# Designing a minibinder against ribonuclease HII

An exposed patch of aromatic and aliphatic side chains poses a chemical problem: a binder has to cover the greasy surface while accommodating the charges and backbone groups around it. The site considered here, on ribonuclease HII from a Pseudomonadota bacterium, is such a patch. The binder is a helical protein of 79 residues. All structures and effects on binding are computer predictions, with no experimental measurement behind them.

Target sequence: MKAYKLSLFDESQLVNKIICGIDEVGRGPLAGPVVASAVVLPEGFFLPEIKDSKKLNSKKISELAQLIKFVAVSYSLGFRDNKFIDDTDILTATFYSMADAVNSLSVKPDIVLIDGNQENPFIKNILQKAVIKGDSKVIAISAASIIAKDFRDKLMIEYSKKYPQYGFEKNMGYGTKYHRDAIKRYGICEIHRKSFLKDLLIEENRLFE

Starting binder: MKKKYSKEEKKKLKKAFKKEFKKAKKKGKKYSKMDLLLLTALANILAGGGEPSPLLKERYKRMPEEIRKRFEEILEEVR

The predicted pose of the binder on its target:
Amino acid sequence: MKAYKLSLFDESQLVNKIICGIDEVGRGPLAGPVVASAVVLPEGFFLPEIKDSKKLNSKKISELAQLIKFVAVSYSLGFRDNKFIDDTDILTATFYSMADAVNSLSVKPDIVLIDGNQENPFIKNILQKAVIKGDSKVIAISAASIIAKDFRDKLMIEYSKKYPQYGFEKNMGYGTKYHRDAIKRYGICEIHRKSFLKDLLIEENRLFE
Amino acid sequence: MKKKYSKEEKKKLKKAFKKEFKKAKKKGKKYSKMDLLLLTALANILAGGGEPSPLLKERYKRMPEEIRKRFEEILEEVR
């Protein structure tokens, strides 16, 4: 059994506070959106089965996401598609996705704990704290990771039905060899992040000339 | 008076539920895996003085009476 550590701050300052955890998924893929989730858990909630989402298979992620949706005080999602990412950048898209998630909560949190090393400049009028590797240290961040990953994985499975040639149902849009080979053979589709693919597309053009 | 459980009571509660669900699995009882996970979460929320969500309360009411009775007995036994 592993207890998540909540001693990042003086825990007396967190008593009776509405605490929100935020995390994102999908910064690295060549296709699809970046997705963020914000989660507020009930006081006293603890479940050792929740841990770093990177180590959990998709079946476990889906199971825990369903559990979190039952137990959470509030949860929400925010996302930005590939076109927004191309028009801006992945960091900006991630920050907006997180801000949208927080603003969509049914309760206003007293503090937002954000996975990573940067506070979010688009989250306004709420105390925030960045937590390095927060998805393994803070249960609300771990819950947000699971919700975001479950949503994004299911979305990419749906895209695999419309664009079956890229293997999205297995690679979730990440740049596996299969995915890169499919891009070289079939070109890109509507949900590809063109800004991420400039070097690959240059190589493809040389091969066909 | 939220009936918070002490650290020692929370430890006993966790052990009791782990033991009880393991026995149910070995005997082939027809309990939903999701329901067992939800009961573990519910126990932790209640032990910490929290309030379960309306959705969790509704799901609990739909669980088989046998497991609900056993859940409530374990909560009382640990106190």
């Amino acid at each position: 059994m592993k207890a998540y550590k909540l001693s990042l701050f003086d825990e007396s300052q967190l008593v009776n506070k509405i605490i929100c955890g935020i995390d994102e998924v999908g910064r690295g893929p060549l296709a699809g959106p970046v997705v963020a989730s914000a989660v507020v858990l009930p006081e006293g909630f603890f479940l050792p089965e929740i841990k770093d989402s990177k180590k959990l298979n998709s079946k476990k992620i889906s199971e825990l996401a369903q559990l979190i949706k039952f137990v959470a005080v509030s949860y929400s999602l925010g996302f930005r598609d590939n076109k927004f990412i191309d028009d801006t950048d992945i960091l900006t898209a991630t920050f907006y996705s997180m801000a949208d998630a927080v603003n969509s909560l049914s309760v206003k949190p007293d503090i937002v704990l954000i996975d990573g090393n940067q506070e979010n400049p688009f989250i306004k009028n709420i105390l925030q704290k960045a937590v390095i590797k927060g998805d393994s240290k803070v249960i609300a961040i771990s819950a947000a990771s699971i919700i975001a990953k479950d949503f994004r994985d299911k979305l990419m499975i749906e895209y695999s039905k419309k664009y079956p040639q890229y293997g999205f149902e297995k690679n979730m849009g990440y740049g596996t060899k299969y995915h890169r080979d499919a891009i070289k053979r079939y070109g890109i589709c509507e949900i590809h992040r063109k800004s991420f693919l400039k070097d690959l597309l240059i190589e493809e053009n040389r091969l066909f000339e | 008076m939220k009936k918070k459980y002490s650290k020692e009571e929370k430890k006993k509660l966790k052990k009791a539920f782990k033991k009880e669900f393991k026995k149910a699995k070995k005997k082939g009882k027809k309990y939903s895996k999701m329901d067992l996970l939800l009961l573990t979460a519910l126990a932790n929320i209640l032990a910490g003085g929290g309030e379960p969500s309306p959705l969790l309360k509704e799901r609990y009411k739909r669980m088989p009476e046998e497991i609900r009775k056993r859940f409530e007995e374990i909560l009382e036994e640990v106190r």

The site spans a target loop bearing Pro42, Phe45, Phe46 and Leu47, a helical surface bearing Glu63, Leu67, Phe70 and Val71, and nearby residues such as Glu49. Changes are always in the binder, and each mutant is built from and compared with the current lead, initially the starting design.

## Leu38→Phe, Leu56→Met and Arg59→Tyr

These changes together bring a large predicted loss. In the current lead, Leu38 on helix 2 lies against the target's Leu67 and Phe70. On helix 3, Arg59 also meets Phe70, while Leu56 grazes it and Val71. The mutant cannot be placed reliably on the target. New rings may crowd Phe70, but no single change can be blamed.

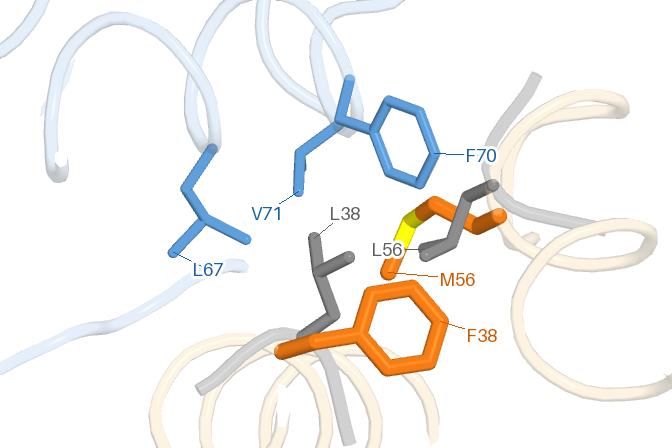
Leu38→Phe and Leu56→Met near target Leu67, Phe70 and Val71, with old side chains gray, new ones orange and target residues blue. Dashes in these pictures mark polar contacts in a single prediction; the text follows the consensus of the predictions, so the two can differ.

## Lys14→Leu and Leu55→Gly

Predicted affinity is higher with this pair, which becomes the current lead. Position 14, on helix 1, gives up a faint contact with target Pro48. On helix 3, Leu55 rests on target Phe70, whereas glycine hardly reaches it.

The new contacts appear next door: binder Leu56 forms a backbone-to-backbone hydrogen bond with Phe70 and leans on target Val71, and binder Ser53 adds a hydrogen bond to the Val71 backbone. Removing a side chain may let the two backbones approach, although the changes are not tested separately.

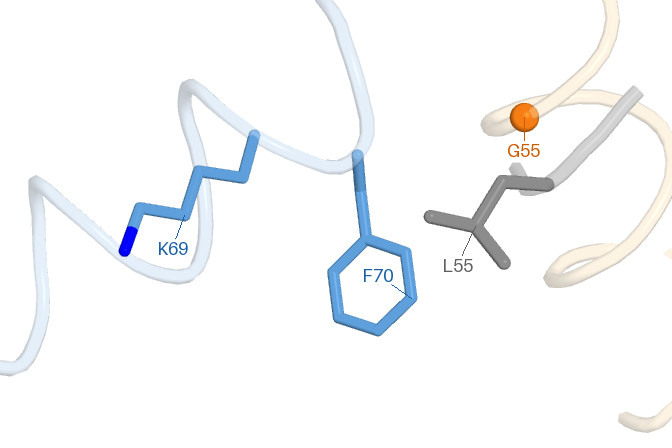
Leu55→Gly beside target Lys69 and Phe70.

## Leu37→Met

Predicted binding is essentially unchanged, so leucine stays. From helix 2, leucine touches the target's Glu49, Glu63 and Leu67, while methionine keeps only Leu67. This suggests that the hydrophobic contact matters more than those with the glutamates.

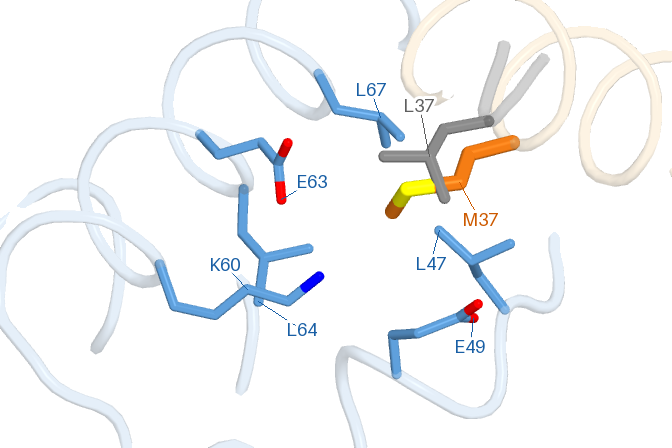
Leu37→Met among target Leu47, Glu49, Glu63 and Leu67.

## Lys33→Val, Met34→Phe and Arg59→Val

This combination is predicted to impair binding severely and is dropped. On helix 2, Lys33 forms a salt bridge with target Glu63, despite the like charge of target Lys60 nearby. Met34 stretches across the target's Glu63, Gln66 and Leu67, and Arg59 meets Phe70. No dependable binding mode emerges for the mutant. Valine cannot make the salt bridge, and a rigid ring may fit less well than methionine, but their shares are unknown.

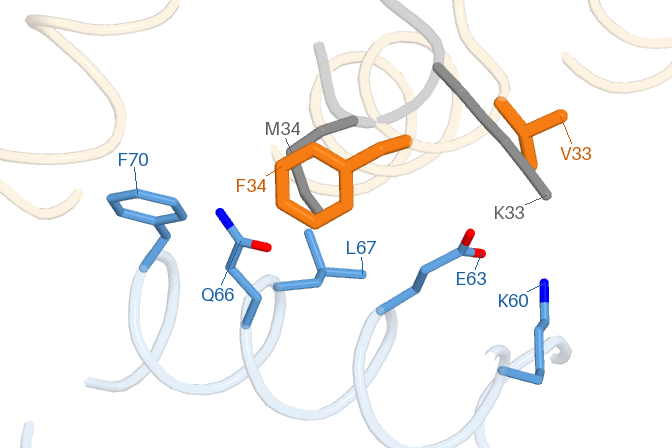
Met34→Phe and Lys33→Val facing target Lys60, Glu63, Gln66 and Leu67.

## Asn44→Asp, Ser53→Glu and Arg59→Phe

Predicted affinity is much lower for this mutant, and it is set aside. Asp44, on helix 2, preserves asparagine's contact and backbone hydrogen bond with target Phe46. In the binder's loop, Glu53 lies against target Ala72 and Val73 but loses serine's hydrogen bonds to the backbone of Phe70 and Val71. Unlike serine, a carboxylate cannot donate to a carbonyl. Phe59 makes no lasting target contact.

Elsewhere, binder Lys10 and Ile45 gain contacts, while Met34, Leu37 and Thr40 lose some. The missing hydrogen bonds are one plausible cause of the loss.

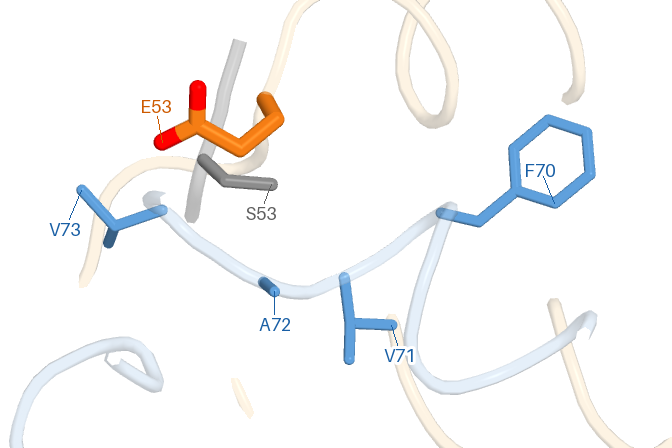
Ser53→Glu alongside target Phe70, Val71, Ala72 and Val73.

## Lys4→Tyr and Leu37→Phe

The pair gives a large predicted loss and is not kept. Lys4, in a loop near the binder's N-terminus, only brushes target Glu43, whereas Leu37 sits among the target's Glu49, Glu63 and Leu67. The mutant's position on the target is uncertain. Since methionine is tolerated at 37, the ring may be too broad, though Tyr4 could also contribute.

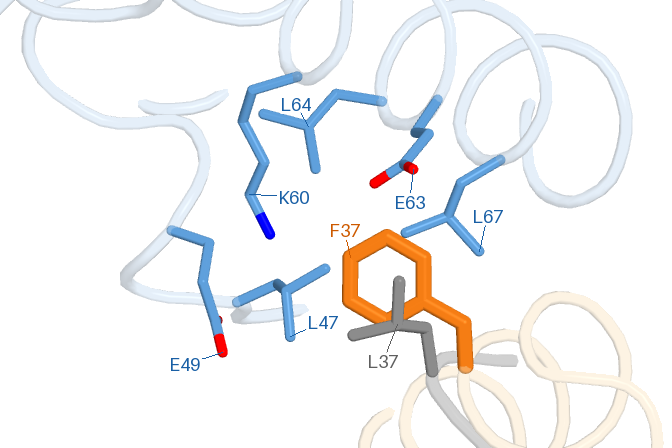
Leu37→Phe among target Leu47, Glu49, Glu63 and Leu67.

## Arg59→Gln

This single change is predicted to improve binding and joins the current lead. Glutamine still lies against target Phe70 from helix 3. Binder Met34 now reaches Phe70 too, and Leu37 reaches target Leu47. A shorter, neutral but still polar side chain may let helix 2 settle closer. The earlier tyrosine, valine and phenylalanine here all come with other changes, so they cannot be ranked individually.

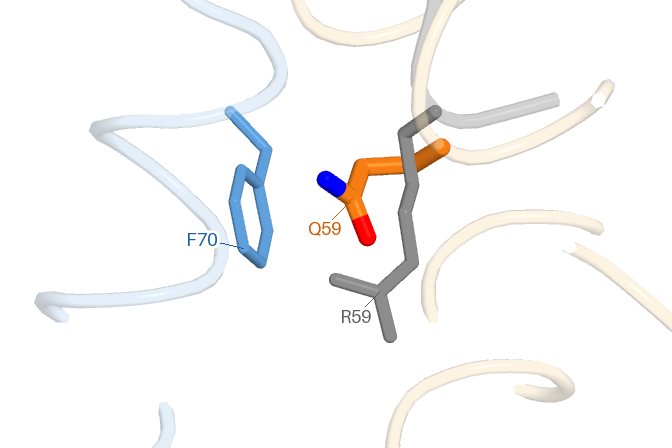
Arg59→Gln next to target Phe70.

## Ala41→Gly and Ile45→Leu

Together these changes lower predicted affinity sharply, and neither is retained. Both helix 2 residues cover target Phe45 in the current lead, and Ile45 also meets target Pro42. The mutant has no well-defined placement. Glycine removes a methyl group and tends to destabilize helices, while leucine moves a branch point, so either could spoil a close fit.

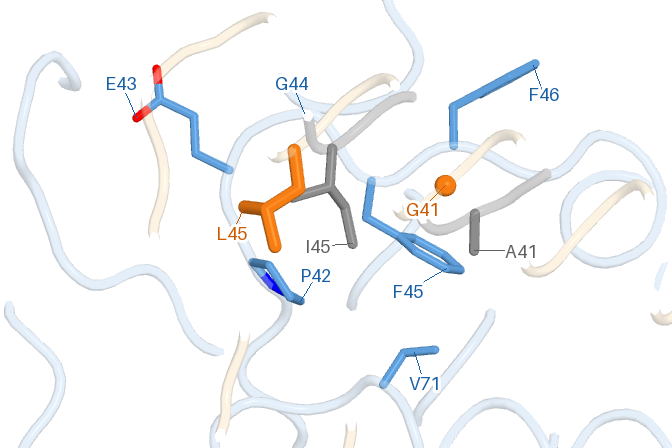
Ile45→Leu and Ala41→Gly near target Pro42 and Phe45, with the mutant overlaid on the earlier design's pose.

## Thr40→Lys, Ala43→Leu and Asn44→His

The result is a predicted gain, and all three helix 2 changes are carried forward. Thr40 touches target Leu47. Lysine keeps that contact, extends along target Pro48 and forms a salt bridge with Glu49, a good match for a hydrocarbon stem with a charged tip.

His44 stays against target Phe46 without asparagine's backbone hydrogen bond, and binder Leu37 loses its contact with Leu47. Position 43 has no persistent target contact before or after. Lys40 offers the clearest explanation, but its effect is not isolated.

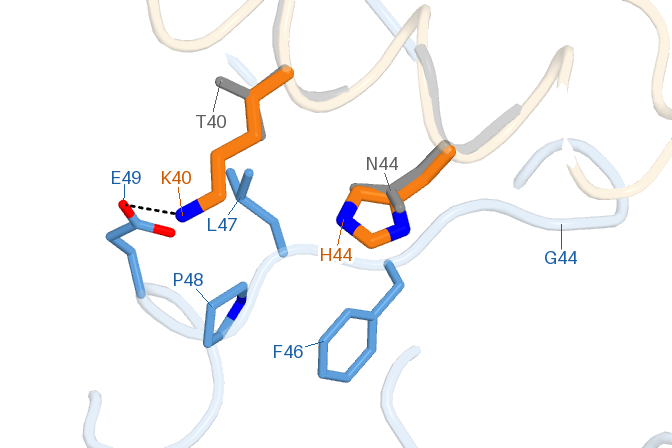
Thr40→Lys and Asn44→His beside target Phe46, Leu47, Pro48 and Glu49.

## Lys10→Arg

The change is neutral for predicted binding and is not adopted. Neither side chain makes a stable contact with the target from this helix 1 position, and the charge is the same.

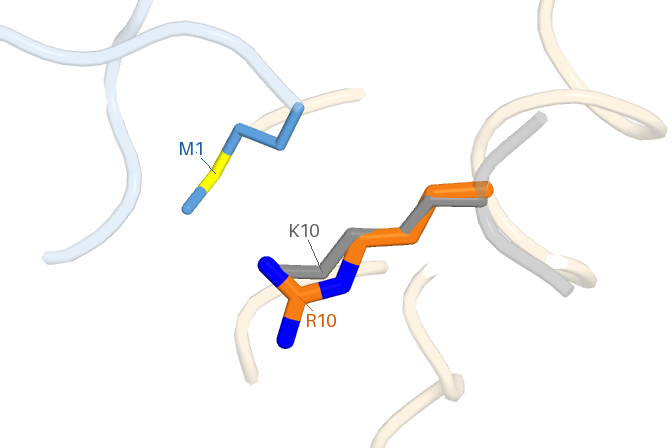
Lys10→Arg with target Met1.

## Tyr5→Met and Lys10→Arg

Predicted affinity holds about level, leaving the current lead in place. Position 5, in the N-terminal loop, and position 10 stay clear of the target in both designs, which probably explains their tolerance.

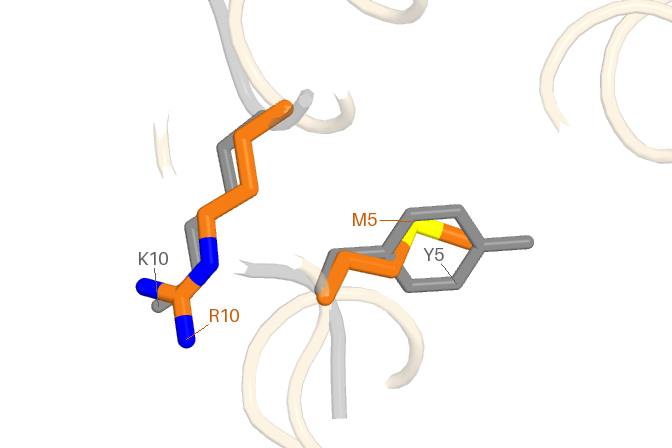
Tyr5→Met and Lys10→Arg, with no target residue near enough to be drawn.

## Lys40→Arg and Leu56→Arg

A large predicted loss follows, and the pair is discarded. In the current lead, Lys40 spans the target's Leu47, Pro48 and Glu49, while Leu56 covers target Val71 and bonds to the Phe70 backbone. The mutant yields no trustworthy complex. Arginine at 40 could in principle keep the salt bridge, so a charge against hydrophobic Val71 is the likelier problem, though this is untested.

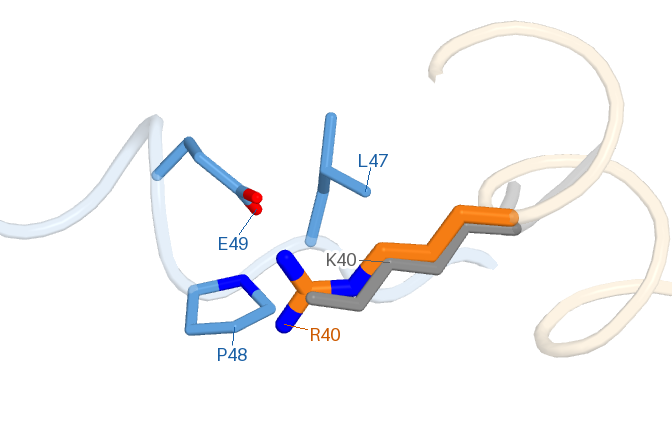
Lys40→Arg near target Leu47, Pro48 and Glu49, with the mutant overlaid on the earlier design's pose.

## Met34→Arg, His44→Phe and Gly55→Trp

These changes are predicted to impair binding greatly and are not kept. The binder shifts on the target. Phe44 spreads over the target's Phe45, Phe46, Leu47, Pro48 and Leu67, where histidine meets only Phe46, and Trp55 presses on target Phe70. Arg34, however, keeps only Phe70, giving up Glu63, Gln66 and Leu67.

Binder Lys40 also leaves Leu47 and Pro48, while Lys10 and Leu37 find new partners. The large rings may gain their contacts by displacing the binder from a better arrangement.

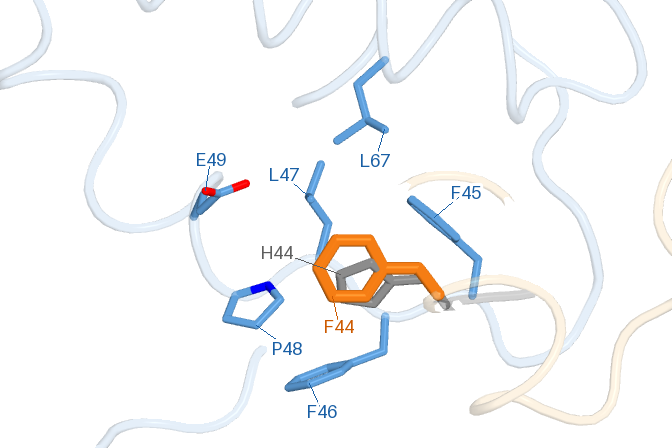
His44→Phe among target Phe45, Phe46, Leu47, Pro48 and Leu67, with the old binder overlaid on the new pose.

## Ala41→Lys

On its own, this change makes predicted affinity far lower, so alanine stays. Ala41 sits against target Phe45 from helix 2, and with lysine the binder no longer finds a clear placement. A long, charged side chain probably lacks both room and solvation in this hydrophobic spot.

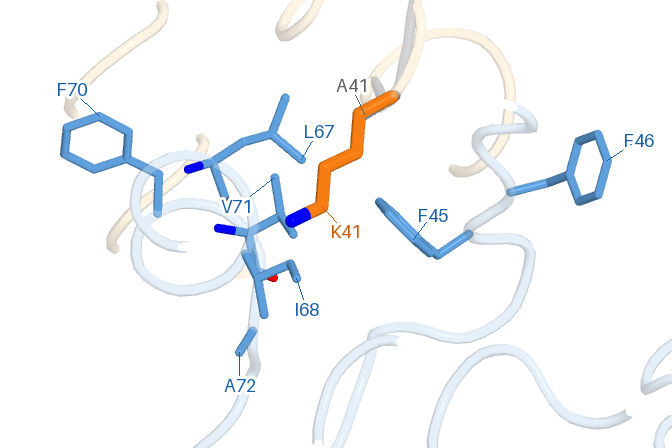
Ala41→Lys near target Phe45, Leu67, Phe70 and Val71, with the mutant overlaid on the earlier design's pose.

## Gly48→Ala and Ser53→Thr

Predicted binding barely moves, and the current lead stands. On helix 2, Ala48 only skims the target's Glu43 and Gly44, much as glycine skims Glu43. Thr53 keeps the hydrogen bonds to the backbone of target Phe70 and Val71, consistent with the hydroxyl being the useful feature. Its added contacts with target Pro42, Val71 and Val73 bring no evident benefit in this pair.

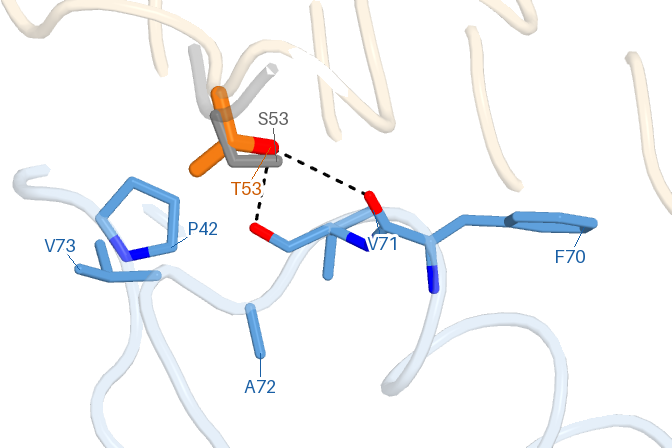
Ser53→Thr near target Pro42, Phe70, Val71 and Val73.

## What the predictions favor at this site

The best design overall carries Lys14→Leu, Thr40→Lys, Ala43→Leu, Asn44→His, Leu55→Gly and Arg59→Gln. Its predicted affinity is far higher than that of the starting binder, and its interface is modelled with confidence.

Final binder: MKKKYSKEEKKKLLKAFKKEFKKAKKKGKKYSKMDLLLLKALLHILAGGGEPSPGLKEQYKRMPEEIRKRFEEILEEVR

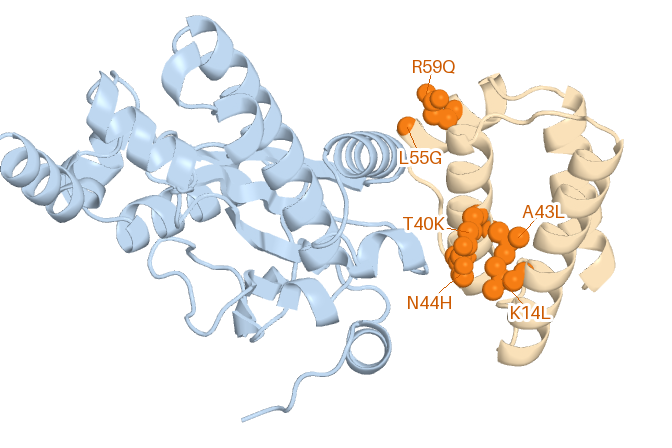
The whole final complex, with the target pale blue, the binder pale orange and side chains that differ from the start shown as orange spheres.

The predictions favor a close-fitting, mostly aliphatic face on helix 2. Binder Met34, Leu37 and Leu38 cover the target's Leu67 and Phe70, with methionine also acceptable at 37. Small Ala41 and branched Ile45 cover target Phe45, and His44 meets target Phe46. At the edges, binder Lys33 and Lys40 pair with target Glu63 and Glu49.

Around target Phe70 and Val71, the favored arrangement is a hydroxyl at binder position 53, glycine at 55, leucine at 56 and glutamine at 59, with hydrogen bonds to the target backbone. Binder positions 5 and 10 appear to matter little.

The clearest thing to avoid is a long, charged residue at binder position 41. New aromatic rings at the interface, arginine at 34 or 56 and glutamate at 53 also accompany large predicted losses, though always alongside other changes.